# A minibinder against phosphoribosyl-ATP pyrophosphohydrolase

The binder covers two helical stretches and their connecting loop on phosphoribosyl-ATP pyrophosphohydrolase from Psychrobacter.

Target sequence: MQPYVVPDSITDIANWFKTAKPEPTNKDVCTQIGCHYEEVYEMDVALYGHEPSHNGEIADWYKGDNISVVNVMQRMDKIELLDALCDQIVTATGVAYMMGFDIEAALKEVIRSNNSKMVKGKFEYDKNGKIQKPDSYSEPDLAPFIKQGE

Starting binder, 91 residues: MTEVQKQAKELVKEAKKVLKYMEKKLKEAEENGDTEKASRLAFYMMFQKETIEDAEALIESGDASEEAKEILKELKKAHEAIKAKAKEIVN

Backbone model:
């Protein structure tokens, strides 16, 4: 018999979201798309100190309560979306590799930080449904994963 | 026609005017090599087309329920937001 495959970081991230959003709605999906664009905005700021494009504006649009944004879920091409998401993971990994970052170890530290938002295996939410940061939360420390000679 | 149908028809008329304006400005931005303006316009044009389609569905259905009235309210909100963004992008 083949040995079991050891869970990887993608599995750990997916399990985190299953805990946070066990029954995601179309609005939850659109909000998550907006959160994804917000990470691109944060990369823009890291690269230039400011946003040279409108990724933050796109993020805000998808996170809004506009009915047209939610309705795009019924019209999307799911295969093309999945392909695009895979390519985004591949290219983000490529950037980290070419910069000399230890992305695997860094990602595990991010996962540890996200998991520190749980108290007794549960999340707490604010009035807007956002996951709160309890006293047990600790931010990720990524400095160890940047190689010497940047 | 129901009141929902009357208002949805007016929304479609106004939303199509804004869409045509955006299409014109998109073409101009492409011709001038302004890829940022073109990209922003194309993004909001996608949602304007959906707003029109959803408003047209209200007209065709004849639905006058409280749910239909709420959908119409949200479509008007989306249209006004898109119109404001289009003006901001162009100016």
């Amino acid at each position: 018999m083949q040995p079991y495959v050891v869970p990887d970081s993608i599995t750990d991230i997916a399990n985190w979201f299953k805990t946070a959003k066990p029954e995601p709605t179309n609005k939850d999906v659109c909000t998550q798309i907006g959160c994804h664009y917000e990470e691109v905005y944060e990369m823009d700021v890291a690269l230039y100190g400011h946003e040279p494009s409108h990724n933050g504006e796109i993020a805000d649009w998808y996170k809004g309560d506009n009915i047209s944004v939610v309705n795009v879920m019924q019209r999307m091409d799911k295969i093309e979306l999945l392909d695009a998401l895979c390519d985004q993971i591949v290219t983000a990994t490529g950037v980290a590799y070419m910069m000399g970052f230890d992305i695997e170890a860094a990602l595990k530290e991010v996962i540890r930080s996200n998991n520190s938002k749980m108290v007794k295996g549960k999340f707490e939410y604010d009035k807007n449904g956002k996951i709160q940061k309890p006293d047990s939360y600790s931010e990720p420390d990524l400095a160890p994963f940047i190689k010497q000679g940047e | 026609m129901t009141e929902v149908q009357k208002q949805a028809k007016e929304l479609v008329k106004e939303a199509k005017k804004v869409l045509k304006y955006m299409e014109k400005k998109l073409k101009e931005a492409e011709e001038n090599g302004d890829t940022e303006k073109a990209s922003r316009l194309a993004f909001y044009m996608m949602f304007q087309k959906e707003t029109i389609e959803d408003a047209e569905a209200l007209i065709e259905s004849g639905d006058a329920s409280e749910e239909a009235k709420e959908i119409l309210k949200e479509l008007k909100k989306a249209h006004e937001a898109i119109k404001a963004k289009a003006k901001e992008i162009v100016n």

One stretch of the target presents His54, Glu57, Ile58, Trp61 and Tyr62. The loop carries Asp65 and Asn66, and the other stretch runs from Ile67 to Arg75. The binder meets this surface with its second and third helices.

Each mutant is made from, and compared with, the best binder so far, called the parent sequence. All structures and outcomes here come from computation, and none has been measured in the laboratory.

## Helix 2, from the target's His54 to its Arg75

E36D leaves predicted affinity about the same. The binder's Glu36 only grazes the target's Pro52 and His54, and the shorter aspartate still brushes His54 with the same charge. The substitution is not kept.

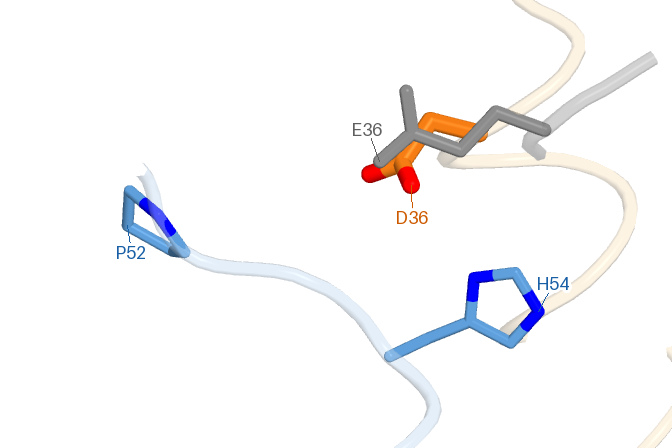
E36D beside the target's Pro52 and His54, with the old side chain gray, the new one orange and target residues blue. The close-ups each come from a single predicted structure, whose polar contacts are dashed; the text goes by what most predictions agree on, which may be fewer bonds.

With E50F, computed binding goes up. Glutamate forms a salt bridge with the target's Arg75; phenylalanine gives that up, but still lies against Arg75 and also reaches Val72. Covering nonpolar surface seems to be worth more here than the charge pair. E50F enters the parent sequence.

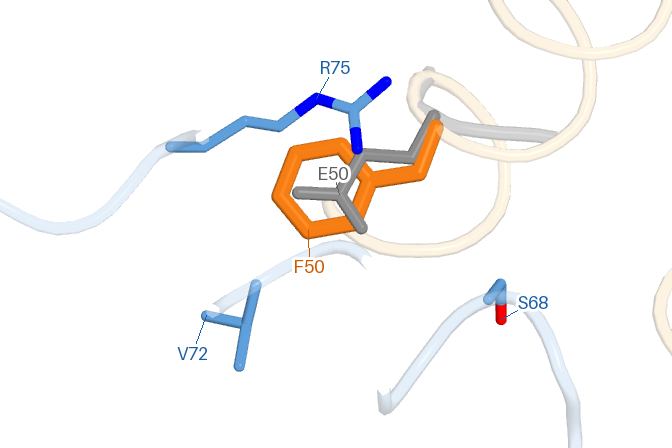
E50F with the target's Ser68, Val72 and Arg75.

Combining F47I with D54F makes no appreciable difference to computed binding. The binder's Phe47 contacts the target's Trp61, Tyr62, Ser68 and Val69, of which isoleucine retains only Trp61. At binder position 54, polar bonds to the target's Asn71 and Arg75 give way to packing against Val70, Asn71 and Gln74, and the binder shifts. A loss and a gain may cancel; neither substitution is retained.

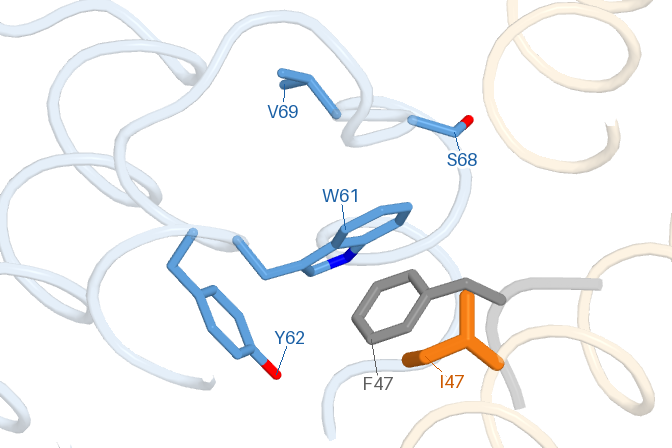
F47I with the target's Trp61, Tyr62, Ser68 and Val69.

The F47K mutant is predicted to bind far worse. No reliable complex emerges, so the lysine's contacts are unknown. A plausible cause is the cost of burying a charge where a ring had rested against the target's Trp61 and Tyr62.

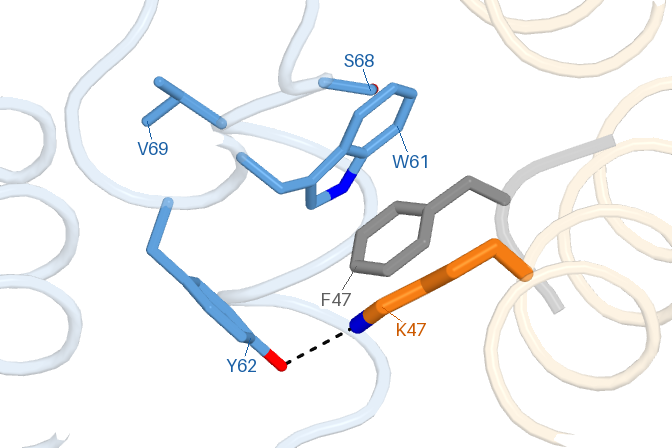
The F47K site among the target's Trp61, Tyr62, Ser68 and Val69.

Predicted affinity increases with D54N. The neutral amide loses aspartate's salt bridge to the target's Arg75, keeps the hydrogen bond to Asn71 and adds contact with Val70. The binder also shifts, bringing its Phe47 and Phe50 against the target's Asn71, so the benefit may come partly from the new fit. D54N is carried forward.

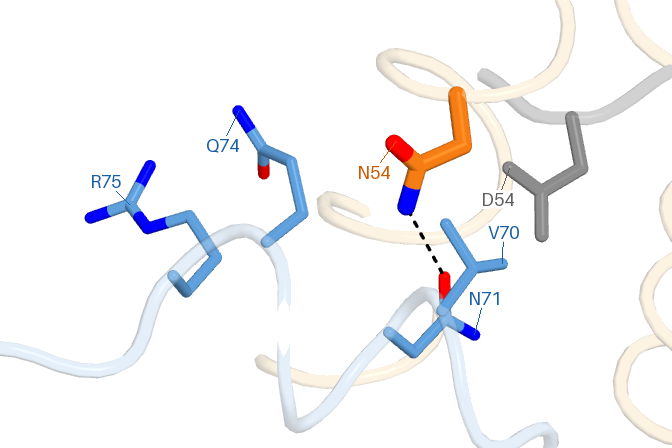
D54N with the target's Val70, Asn71, Gln74 and Arg75.

## Helix 3, facing the target's Glu57 and loop

K85D is computed to be unfavorable. The binder's Lys85 pairs with the target's Glu57, whereas aspartate merely skims Trp61. Reversing the charge removes that salt bridge, which probably accounts for the decline.

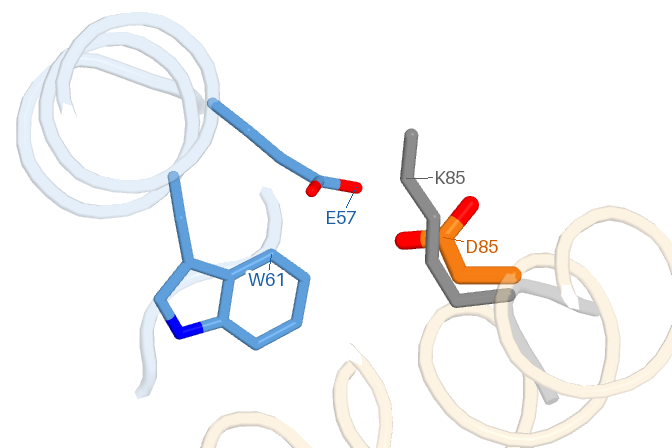
K85D with the target's Glu57 and Trp61.

Computed binding goes down with K77H. Lysine rests against Asp65 in the target's loop, while histidine contacts Asn66 and hydrogen-bonds to it. The new bond may not repay the loss of a positive charge beside an acidic residue. Both lysines stay in the parent sequence.

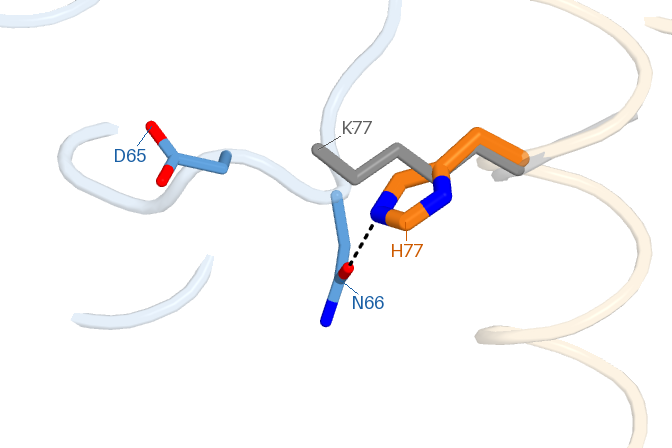
K77H beside the target's Asp65 and Asn66.

## Around the target's Trp61 and Tyr62

For F43M together with E74Q, predicted affinity decreases sharply. On binder helix 2, Phe43 spans the target's His54, Ile58, Trp61 and Tyr62, but methionine reaches only Ile58. On helix 3, Glu74 hydrogen-bonds to the target's Ser68 and the backbone of Val69, while glutamine lies against Ile67 instead. The binder shifts, and either substitution could be responsible.

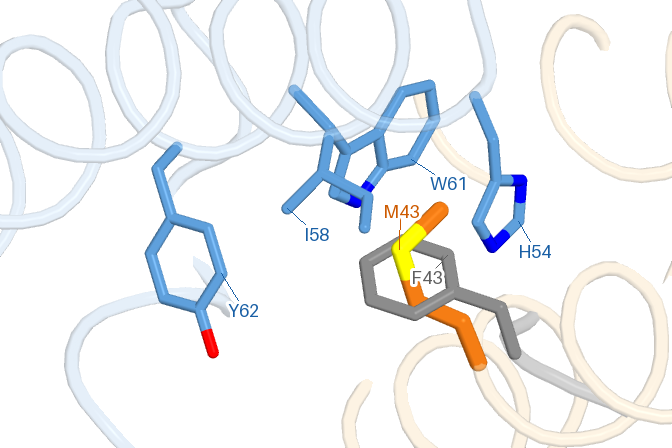
F43M with the target's His54, Ile58, Trp61 and Tyr62.

Pairing F43M with L75Y is computed to be strongly unfavorable, and the binder can no longer be placed with confidence. Its Leu75 has only glancing contact with the target's Ser68, Val70 and Asn71. A bulky tyrosine might crowd that spot, but its effect cannot be separated from losing the ring at binder position 43.

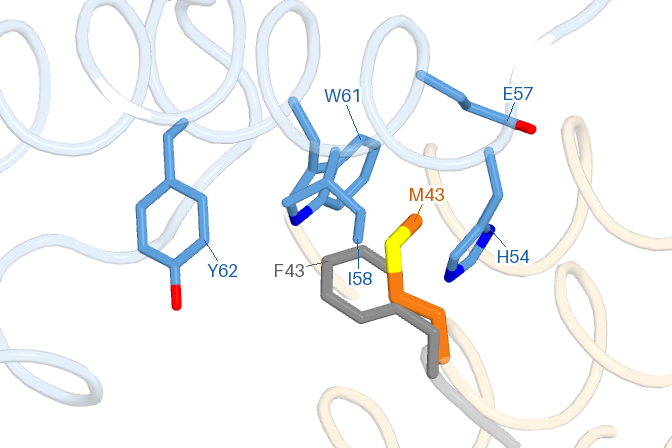
The F43M site with the target's His54, Glu57, Ile58, Trp61 and Tyr62.

A mutant carrying R40H and F43I is predicted to bind much worse. It has no dependable bound structure. Histidine is shorter than arginine and mostly neutral, so it probably cannot maintain the salt bridge to the target's Glu57, and isoleucine lacks phenylalanine's broad face. The share of each is unknown.

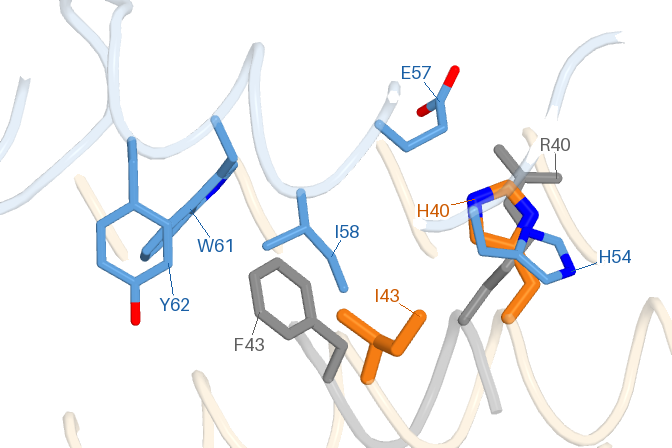
The R40H and F43I sites with the target's His54, Glu57, Ile58, Trp61 and Tyr62.

With F43D alone, computed binding goes down steeply. Again the placement is uncertain, but here the loss belongs to binder position 43. A small, charged carboxylate is presumably a poor partner for the target's Ile58, Trp61 and Tyr62.

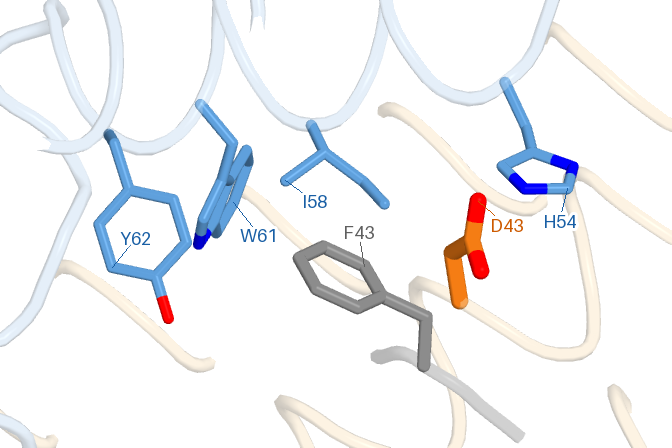
The F43D site with the target's His54, Ile58, Trp61 and Tyr62.

F47Q brings a large decrease in predicted affinity. In the current parent sequence, Phe47 touches the target's Trp61, Tyr62, Ile67 and Asn71; glutamine keeps only Trp61. New hydrogen bonds from the binder's Glu74 and Lys77 to the target backbone do not compensate, suggesting that even an uncharged polar chain cannot replace the ring's packing.

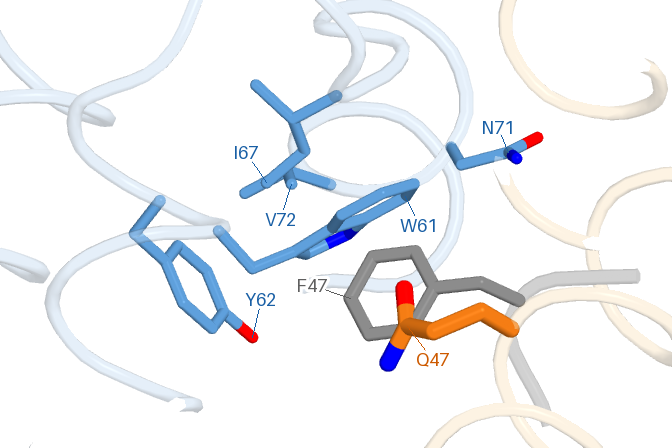
F47Q with the target's Trp61, Tyr62, Ile67, Asn71 and Val72.

The mutant with Y44F and A78T is predicted to bind better. Removing the hydroxyl at binder position 44 costs a hydrogen bond to the target's Glu57, but the ring stays against Glu57 and Trp61. On helix 3, Ala78 hardly reaches the target, whereas threonine fits against Trp61 and Asn66 and hydrogen-bonds to the backbone of Ile67. Filling that space is a plausible explanation, although neither substitution is tested alone. Both join the parent sequence.

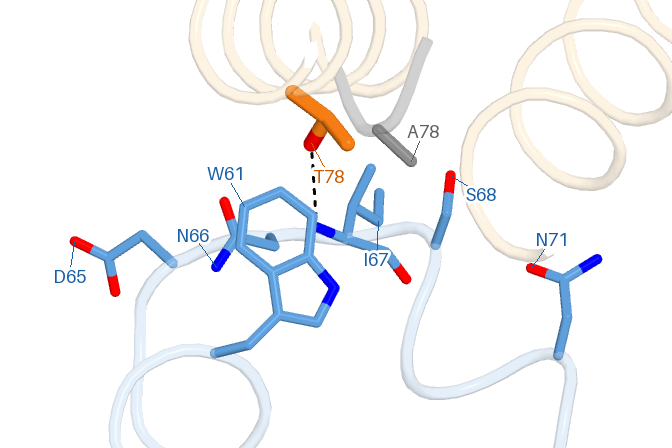
A78T with the target's Trp61, Asn66, Ile67 and their neighbors.

On its own, F47I lowers computed binding. Isoleucine holds on to the target's Trp61 and Val69 but loses Tyr62 and Val72, and the binder's Thr78 loses its contacts too. Being nonpolar is apparently not enough. The earlier neutral result with F47I may reflect the accompanying D54F or the different parent sequence.

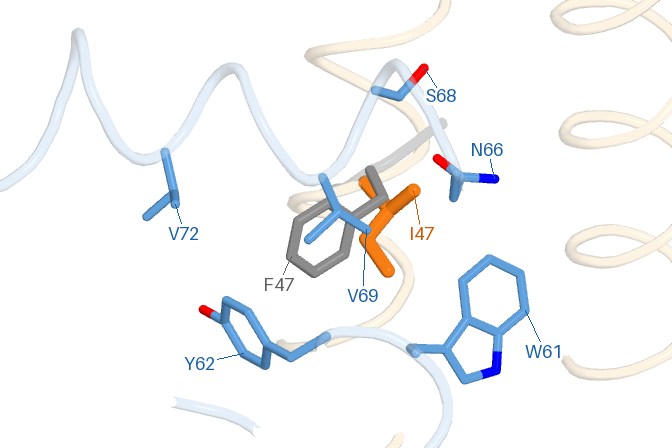
F47I with the target's Trp61, Tyr62, Val69, Val72 and their neighbors.

F47Y is computed to be roughly neutral. Tyrosine preserves packing against the target's Trp61, Tyr62 and Val72, trades Val69 for Ile67 and Asn71, and hydrogen-bonds to Tyr62. The six-membered ring appears to be what matters, with no net gain from the hydroxyl. The parent sequence keeps Phe47.

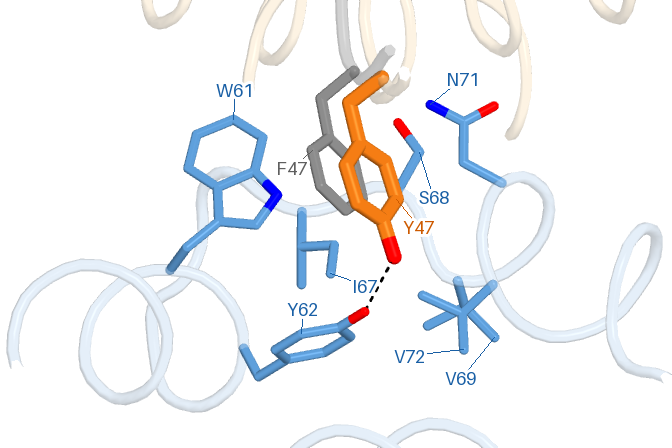
F47Y with the target's Trp61, Tyr62, Ile67, Asn71, Val72 and their neighbors.

## The binder's periphery and the middle of helix 2

Predicted affinity is essentially unchanged by I59V. Neither side chain at this helix 2 position makes lasting contact with the target, so trimming it probably leaves the interface alone. The substitution is not adopted.

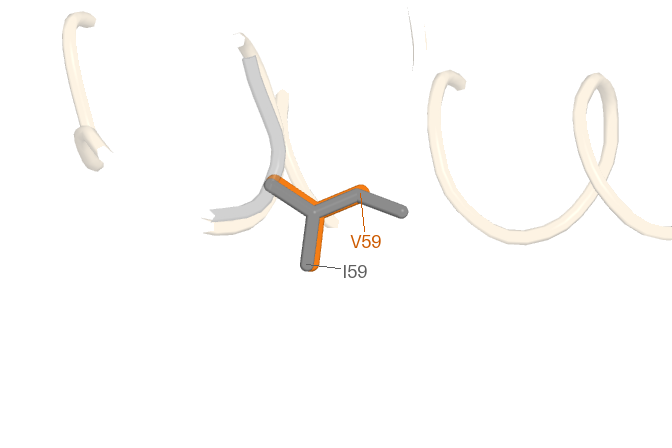
I59V, with no target residue near enough to draw.

The T35S mutant is predicted to bind about as well as the parent sequence. At the other end of helix 2, neither threonine nor the similar, smaller serine steadily engages the target. Thr35 stays.

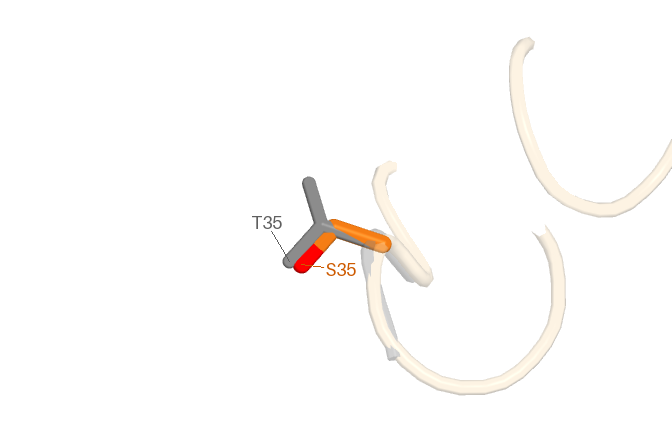
T35S, with no target residue in range.

When V4L and F47H are combined, predicted affinity decreases. Binder position 4, on helix 1, has no stable target contact before or after. Histidine at position 47 retains the target's Trp61 but loses Tyr62, Val69 and Val72. Its smaller, more polar ring is the likelier cause, though V4L cannot be excluded.

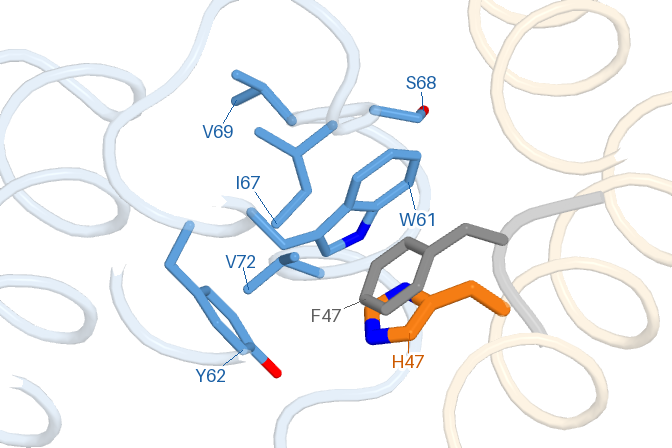
F47H with the target's Trp61, Tyr62, Val69, Val72 and their neighbors.

## The whole interface

The best design carries Y44F, E50F, D54N and A78T. It is predicted to bind far better than the starting binder, and its interface is modelled with confidence.

Final sequence: MTEVQKQAKELVKEAKKVLKYMEKKLKEAEENGDTEKASRLAFFMMFQKFTIENAEALIESGDASEEAKEILKELKKTHEAIKAKAKEIVN

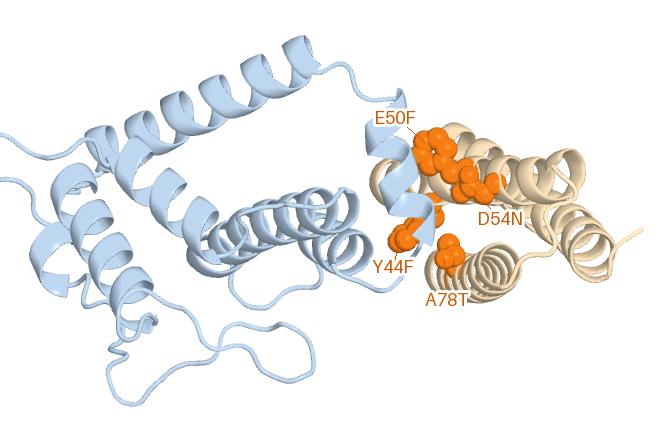
The final complex, with the target pale blue, the binder pale orange and side chains that differ from the start as orange spheres.

The predictions favor an aromatic center on binder helix 2, with Phe43, Phe44 and Phe47 gathered around the target's Trp61. Position 47 accepts tyrosine, does worse with isoleucine alone and far worse with lysine or glutamine. Every mutant lacking Phe43 fares much worse, though only aspartate is tested singly.

Toward the target's Asn71 and Arg75, the predictions prefer phenylalanine at binder position 50 and a neutral amide at 54 to the original acids. They also favor threonine at binder position 78, within reach of the target backbone, at least alongside Phe44.

At the rim, the favored binder keeps Arg40 and Lys85 paired with the target's Glu57, and Lys77 near the target's loop. Conservative substitutions at binder positions 35, 36 and 59 offer little. The changes to avoid, by these predictions, are smaller or charged replacements for the rings at 43 and 47, and loss of the positive charge at 77 or 85.